Researcher: The target is immunity protein 27 of a polymorphic toxin system from Pseudomonadota: MNRKPNIKEAVLIGNWIEKDGSVIQDSVCEQIQWLIDSYFKLIDVNGNNWSALYKNPDDGSYWELTYPKSHMHGGGPPTLQRISEDEAYNRYNVGSSQ

The starting binder is a nanobody: DVQLVESGGGLVNPGGSLRLSCAASGRSIAVRGMGWFRQAPGKEREFVVAIGPGGRTEDAVSLEGRFTISRDNAKNTVYLQINSLRPEDTAVYYCASLKFFAYWDYLSESNVKYWGQGTLVTVSS

Co-folded model of the target and the binder:
């Protein structure tokens, strides 16, 4: 939950799960929530695509928040994916300060 | 911590319209599920409308499409447009920041991560 990605993790894929007749977020969704709320630094947002770029303050790596299953009810679960510096520069204003 | 501040409530005549605002601070709303709930006197707080990833919106079926959510990412603000106001719409309206949420058919208070303080809408009878 409050867990940083290790060196091997390049993608965190949230999913919906069923619990007691309800559909809820899984533990990866909770980890993503913590990372974007409390640990990673927000660099830029693409509100039209419902995506955002974050930076890991420990190693400087870039991570993109997306909702690849946005066709699902509630807009689907999130994914937080490490992307290259080149891809970050291509998709976002990396010089933005938030 | 996220702070949500609603404004725009007041007294309105039946059949009128009102736009409520919810200014957020501390976090960007651009990639967060956001919603509106309301609590009429003597009733439980109930879901009104939400917006989420892909720009998808869901509203309470009983409200007959009279309530529309929108957002302005540059102002970090969410709006609720209320049309064709009726006396039964009298309530305190709450802005809400949602958890990553699996199923909108069961939007309830348990799906809310942060609440605003609320703004009162009174529709004269």
């Amino acid at each position: 939950m409050n867990r940083k990605p290790n060196i091997k993790e390049a993608v965190l894929i949230g999913n919906w799960i069923e619990k007691d007749g309800s559909v809820i977020q899984d533990s990866v969704c909770e980890q993503i929530q913590w990372l974007i709320d409390s640990y990673f630094k927000l660099i830029d947002v693409n509100g039209n695509n419902w995506s955002a770029l974050y930076k890991n303050p420990d190693d400087g790596s870039y991570w993109e928040l997306t909702y690849p299953k946005s066709h699902m009810h509630g807009g689907g679960p999130p994914t937080l994916q490490r992307i290259s510096e080149d891809e970050a520069y291509n998709r976002y204003n990396v010089g933005s300060s938030q | 911590d996220v702070q949500l501040v609603e404004s725009g409530g007041g007294l309105v005549n039946p059949g009128g319209s009102l736009r409520l605002s919810c200014a957020a601070s501390g976090r960007s709303i651009a990639v967060r599920g956001m919603g509106w709930f309301r609590q009429a006197p003597g009733k439980e707080r109930e879901f009104v409308v939400a917006i989420g990833p892909g720009g998808r919106t869901e509203d309470a079926v009983s409200l007959e499409g009279r309530f529309t959510i929108s957002r302005d990412n540059a102002k970090n603000t969410v709006y609720l447009q209320i049309n064709s106001l009726r006396p039964e719409d009298t309530a305190v309206y709450y802005c809400a920041s949602l958890k990553f949420f699996a199923y909108w058919d069961y939007l309830s208070e348990s799906n809310v991560k942060y609440w605003g303080q609320g703004t009162l809408v009174t529709v004269s009878s």

Both are numbered sequentially, without an antibody scheme. How does it sit?

Modeller: The structures and outcomes here are all computed, with no experimental check. In CDR1, R27 and R32 form salt bridges with the target's D37, while V31 nestles against its W50, S51, A52 and L65. CDR2's P53 and framework R71 also meet target W50. In CDR3, F100 lies among the target's W16, C29, I32, Q33, Y67 and P78, with A102 against its W16, V23 and I24.

Researcher: Taking that as the parent, what about P53→S, G54→Q and F101→L? P53 rests on target W50, Y67 and G75; the others only graze the surface.

Modeller: This variant is strongly disfavored by the calculation and has no reliable placement. Losing proline's ring beside the target's aromatics may matter, but the swaps can't be separated.

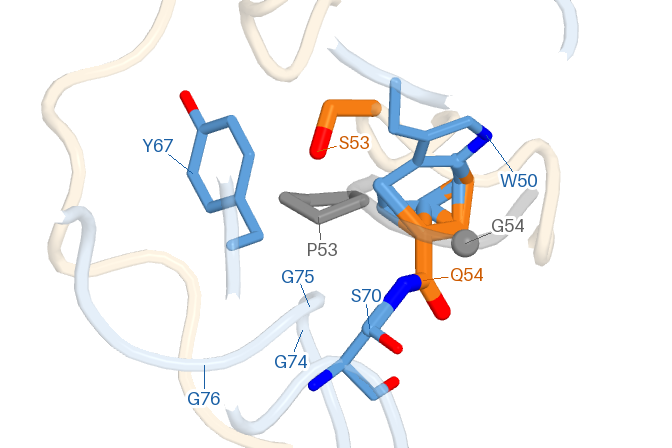
P53→S and G54→Q near target W50, Y67 and S70, with old side chains gray, new ones orange and target residues blue. Each close-up shows one of several predicted models, with close polar atoms joined by dashes; a bond that most other predictions lack is treated as absent in the text.

Researcher: And R27→D, G54→L and Y114→M? R27 pairs with target D37, which Y114 brushes, and G54 skims W50 and S70.

Modeller: It scores below the parent, with an uncertain pose. Aspartate would put a negative charge near the acidic D37, a plausible cost.

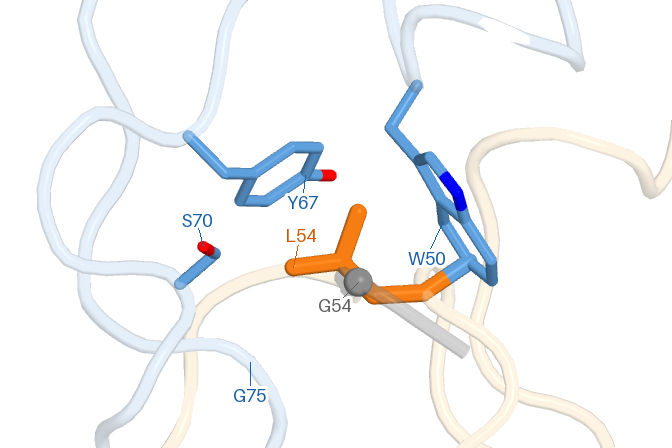
G54→L near target W50, Y67 and S70.

Researcher: Suppose R27→Y, R32→G and P53→A replace both partners of target D37 and the proline against W50.

Modeller: That is expected to hurt. No dependable pose emerges, but neither tyrosine nor glycine could supply the arginines' salt bridges.

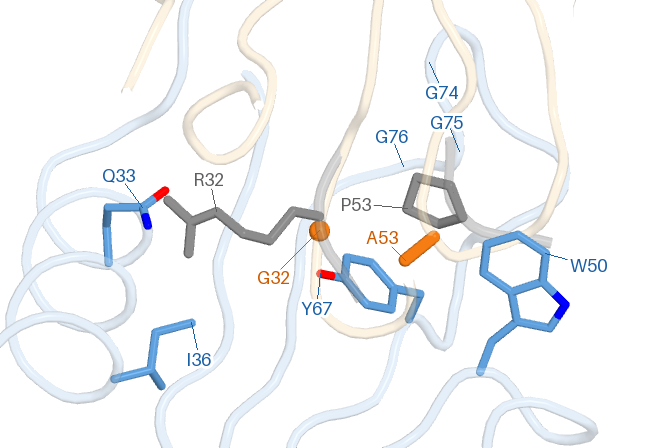
P53→A and R32→G with target Q33, I36, W50 and Y67.

Researcher: What of R27→N, P53→W and K99→R? Besides the contacts of R27 and P53, this involves K99's slight touch on target Q33.

Modeller: It comes out behind in the prediction, its position unresolved. Asparagine lacks the charge, and tryptophan may not fit proline's space.

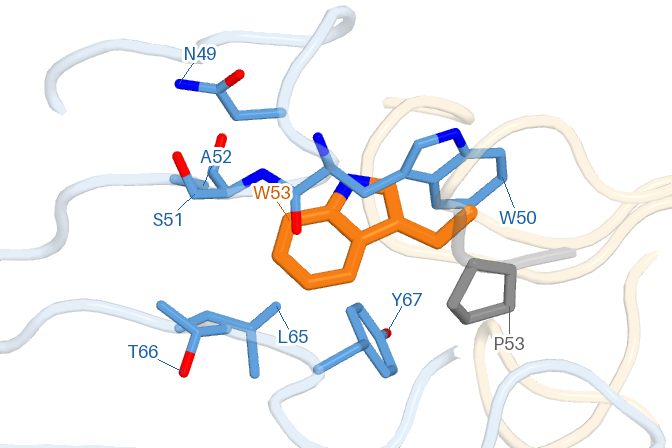
P53→W near target W50, L65 and Y67, with the variant laid onto the earlier design's pose.

Researcher: Take A30→V, P53→L and E58→R. A30 leans on target V45, P53 on W50, and E58 just reaches H73.

Modeller: It scores far below the parent and can't be placed with confidence. Small and large replacements for P53 have both fared poorly, suggesting its shape or rigidity matters, though other swaps always came along.

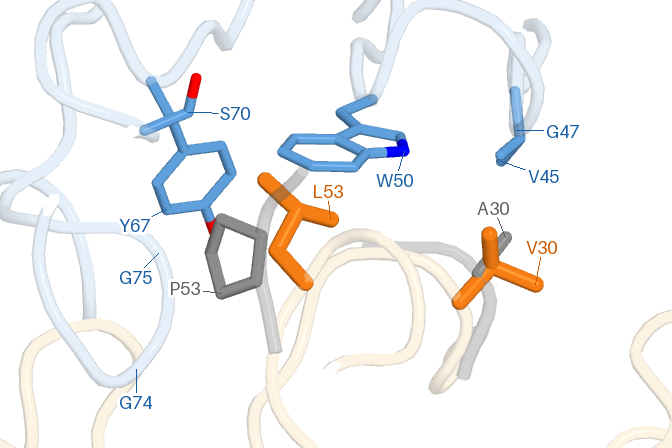
P53→L and A30→V near target V45, W50 and Y67.

Researcher: How about R27→I, G52→H and G54→L? R27 holds target D37, and both glycines skirt W50.

Modeller: The calculation disfavors it and settles on no pose. Lost charge or crowding in CDR2 could be responsible. The starting design remains the parent.

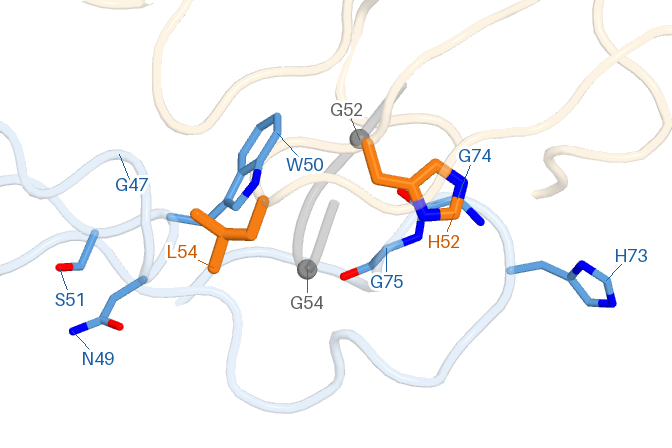
G54→L and G52→H near target W50, H73 and G74, with the variant laid onto the earlier design's pose.

Researcher: In CDR3, consider F100→Y, F101→T and A102→P. F100 sits between target W16, Y67 and their neighbors, F101 grazes W16, H73 and G74, and A102 meets W16, V23 and I24.

Modeller: This scores above the parent and replaces it. Y100 keeps most of the ring's contacts and adds a hydrogen bond to target Y67. P102 retains alanine's partners, while T101 stays peripheral. Binder Y103 gains a hydrogen bond to the target's V23 backbone, though R27 loses its salt bridge. The added hydroxyl and a stiffer loop may both contribute.

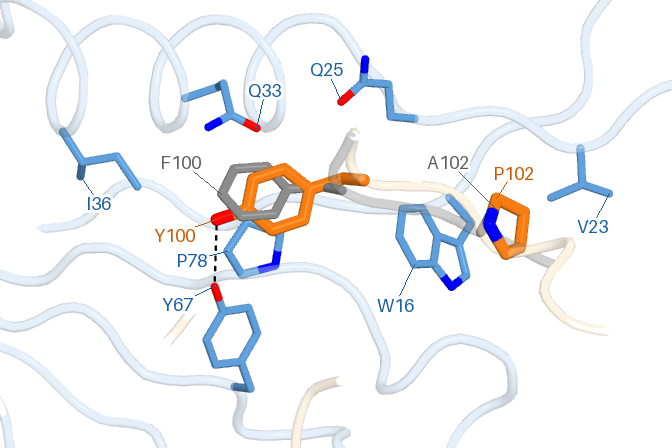
F100→Y and A102→P with target W16, V23, Q25 and Y67.

Researcher: What do S28→T and G52→M do? S28 lightly touches target L42 and V45, and G52 is just within reach of W50.

Modeller: They are expected to help, and both carry forward. T28 now rests against L42 and V45, probably through its extra methyl, and M52 reaches target G74. Binder I51 meets target W50, and R27 regains its bridge to D37. Closer nonpolar packing is a likely reason.

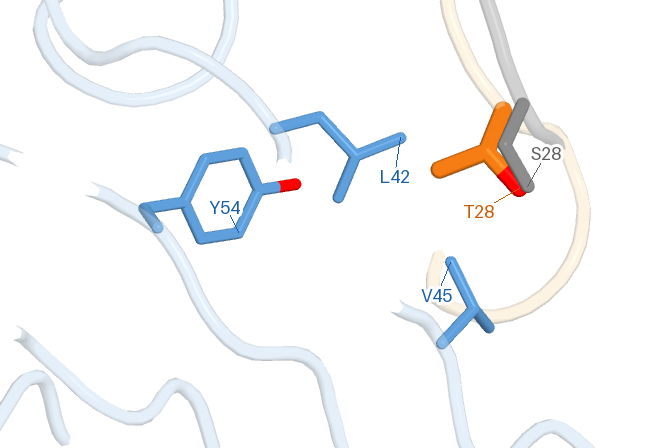
S28→T beside target L42, V45 and Y54.

Researcher: Then Y100→L, P102→V and W104→L? Y100 bonds to target Y67, P102 lies on W16 and V23, and W104 bonds to H73 and touches G74.

Modeller: The variant falls behind in the prediction. L100 sits against target I32, Q33, I36 and P78, leaving W16 and Y67. V102 makes only glancing contact, L104 nothing lasting, and R27 shifts to target D44. Weaker packing around W16 may be the cost.

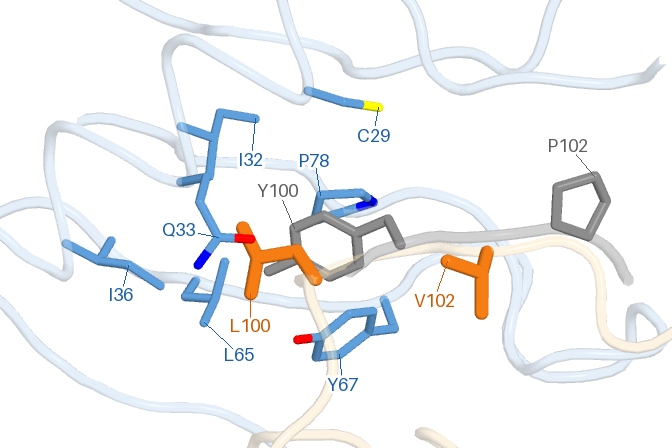
Y100→L and P102→V with target I32, Q33, Y67 and P78.

Researcher: And R32→K, Y100→Q and Y103→F? R32 pairs with target D37, Y100 spans W16 to Y67, and Y103 bonds to V23's backbone.

Modeller: That is expected to hurt badly. K32 preserves the salt bridge, and F103 touches target S22, V23 and I24 without the hydrogen bond. Q100 is left with a backbone hydrogen bond to target Q25, and binder V31 loses L65 and Y67. As with leucine, the missing ring at 100 is the leading suspect.

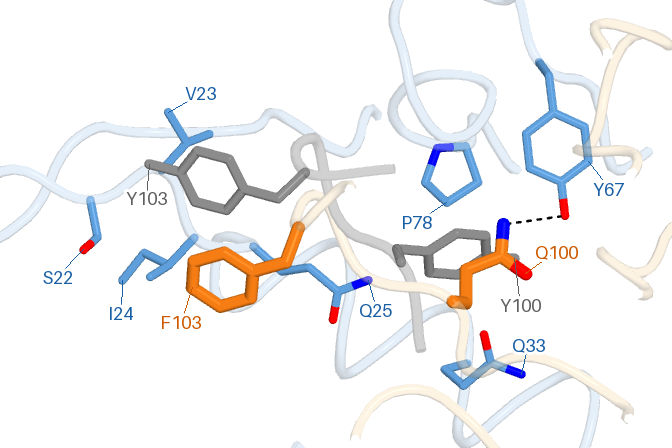
Y100→Q and Y103→F near target V23, Q25 and Y67.

Researcher: What about A30→I, V31→R and P102→G? A30 now only brushes target V45, G47 and W50, V31 is tucked against W50 and L65, and P102 covers W16 and V23.

Modeller: It is heavily disfavored, with no trustworthy pose. A long charged chain probably suits valine's nonpolar niche poorly, and glycine could loosen CDR3.

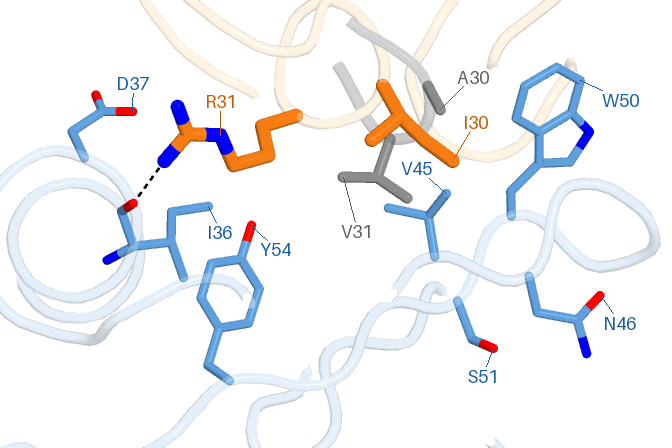
V31→R and A30→I near target I36, V45 and W50.

Researcher: Consider E58→Y, K99→G and W104→F. Neither E58 nor K99 has a lasting contact, while W104 engages target H73 and G74.

Modeller: This comes out ahead in the prediction and becomes the parent. Y58 bonds to the backbone of target G74, G99 grazes Q33, and F104 has no consistent partner. R27 leaves D37 for a salt bridge with target D44, a bond to I43's backbone and contact with V45. The Y58 bond may help; R27's move also occurred in a disfavored variant, so it isn't sufficient.

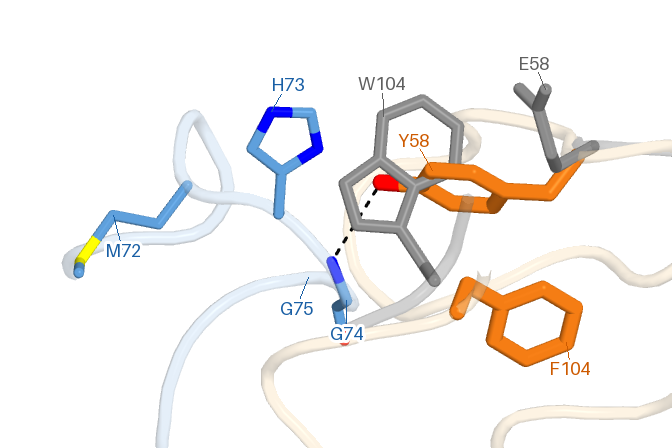
W104→F and E58→Y near target H73 and G74.

Researcher: How do P102→S and K113→L fare? P102 rests on target W16, V23 and I24, and K113 on Q33.

Modeller: They score below the parent. L113 still meets Q33, and S102 bonds to V23's backbone, but both it and binder Y100 lose target W16. That suggests proline helps seat the loop on the tryptophan.

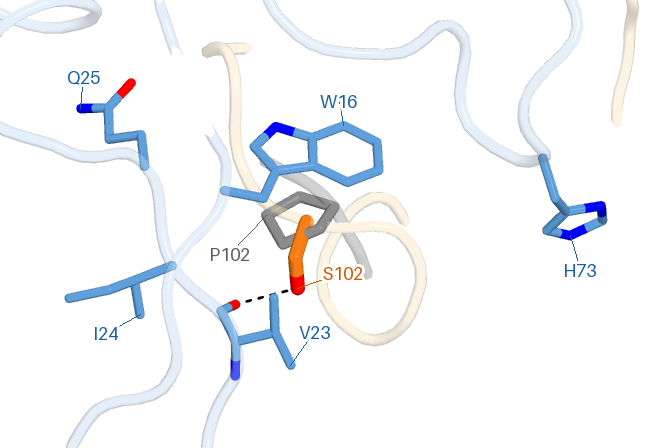
P102→S with target W16, V23 and I24.

Researcher: And G55→E with Y58→E? G55 skims target W50, and Y58 bonds to G74's backbone.

Modeller: The calculation disfavors the pair, although E55 hydrogen bonds to target W50 and E58 to H73. The G74 bond goes, and R27 drifts from D44 toward D37. The new bonds may not repay the cost of stripping water from the carboxylates.

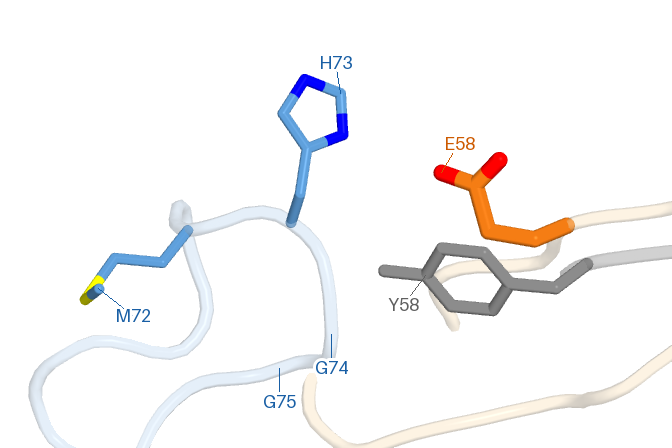
Y58→E beside target H73 and G74.

Researcher: What happens with R27→K and A30→F? R27 engages target I43, D44 and V45, and A30 also touches V45.

Modeller: They are expected to hurt. K27 lies against target L42 with no salt bridge, and F30 only grazes G47 and W50. Binder K113 gains a bridge to target D37, apparently not enough. Charge alone may not replace arginine's reach and hydrogen bonding, or phenylalanine may be too bulky.

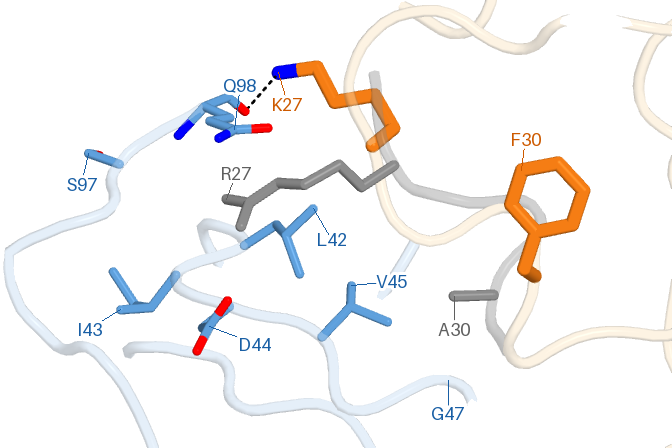
R27→K and A30→F near target L42, D44 and V45.

Researcher: Take Y103→R, Y106→D and N111→D. Y103 lies against target V23, and the others have no regular contact.

Modeller: The calculation favors this, making it the parent. R103 just brushes target G74, and neither aspartate finds a steady partner. Binder Y58 loses its bond to G74, and R32 its contact with target I36. The contacts don't explain the gain.

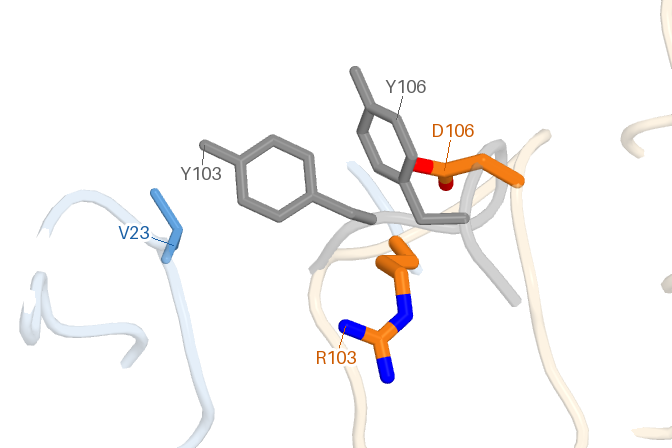
Y103→R and Y106→D, with target V23.

Researcher: What about G54→A, G99→I and P102→Q? G54 grazes target W50 and S70, G99 grazes Q33, and P102 sits on W16, V23 and I24.

Modeller: It comes out far behind in the prediction. A54 gains contact with S70 and I99 stays marginal, but Q102 keeps only V23, and R27 returns from D44 to D37. Losing proline's hold on W16 again seems a likely contributor.

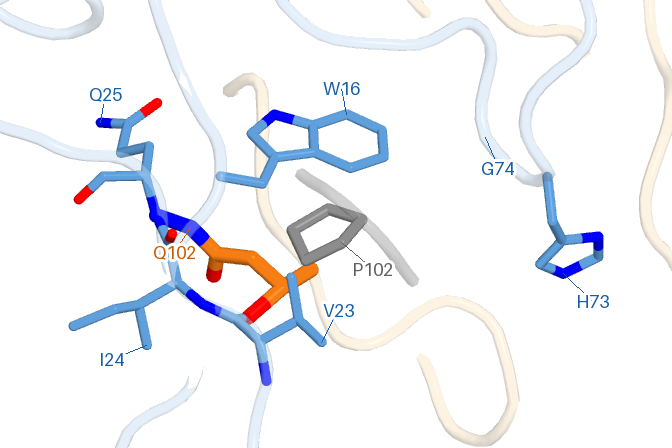
P102→Q with target W16, V23 and I24.

Researcher: Which design is best overall?

Modeller: The variant that introduced R103, D106 and D111. It also carries T28, M52, Y58, G99, Y100, T101, P102 and F104, scores far above the start, and has a confidently predicted interface: DVQLVESGGGLVNPGGSLRLSCAASGRTIAVRGMGWFRQAPGKEREFVVAIMPGGRTYDAVSLEGRFTISRDNAKNTVYLQINSLRPEDTAVYYCASLGYTPRFDDLSESDVKYWGQGTLVTVSS

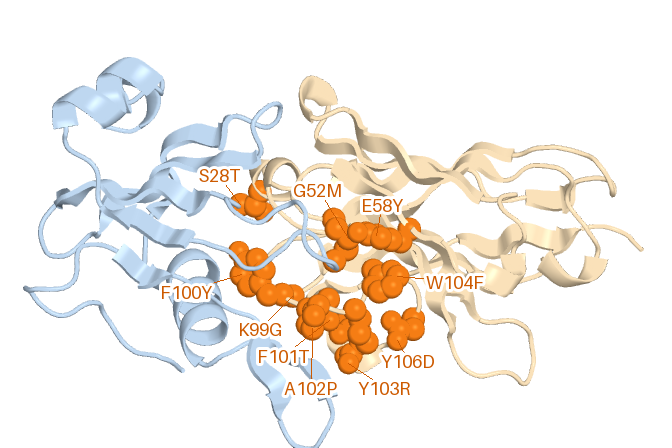
The whole final complex, with the target pale blue, the binder pale orange and side chains that differ from the start as orange spheres.

Researcher: So what does this target want from a binder?

Modeller: The predictions favor an aromatic ring at binder position 100, with tyrosine bonding to target Y67, and proline at 102 against target W16, V23 and I24. Around target W50, they favor compact V31, supported by I51 and framework R71, with P53 against target Y67 and G75. M52 reaches target G74, and F104 meets H73 in the final model. The target's acidic D44 and D37 suit arginines at 27 and 32, with a small A30 beside target V45.

They disfavor variants that lose the ring at 100, either proline or R27, along with those that put arginine at 31, enlarge A30 or G54, or add glutamates at 55 and 58. Since every variant combined swaps, each of these single-position preferences remains an inference.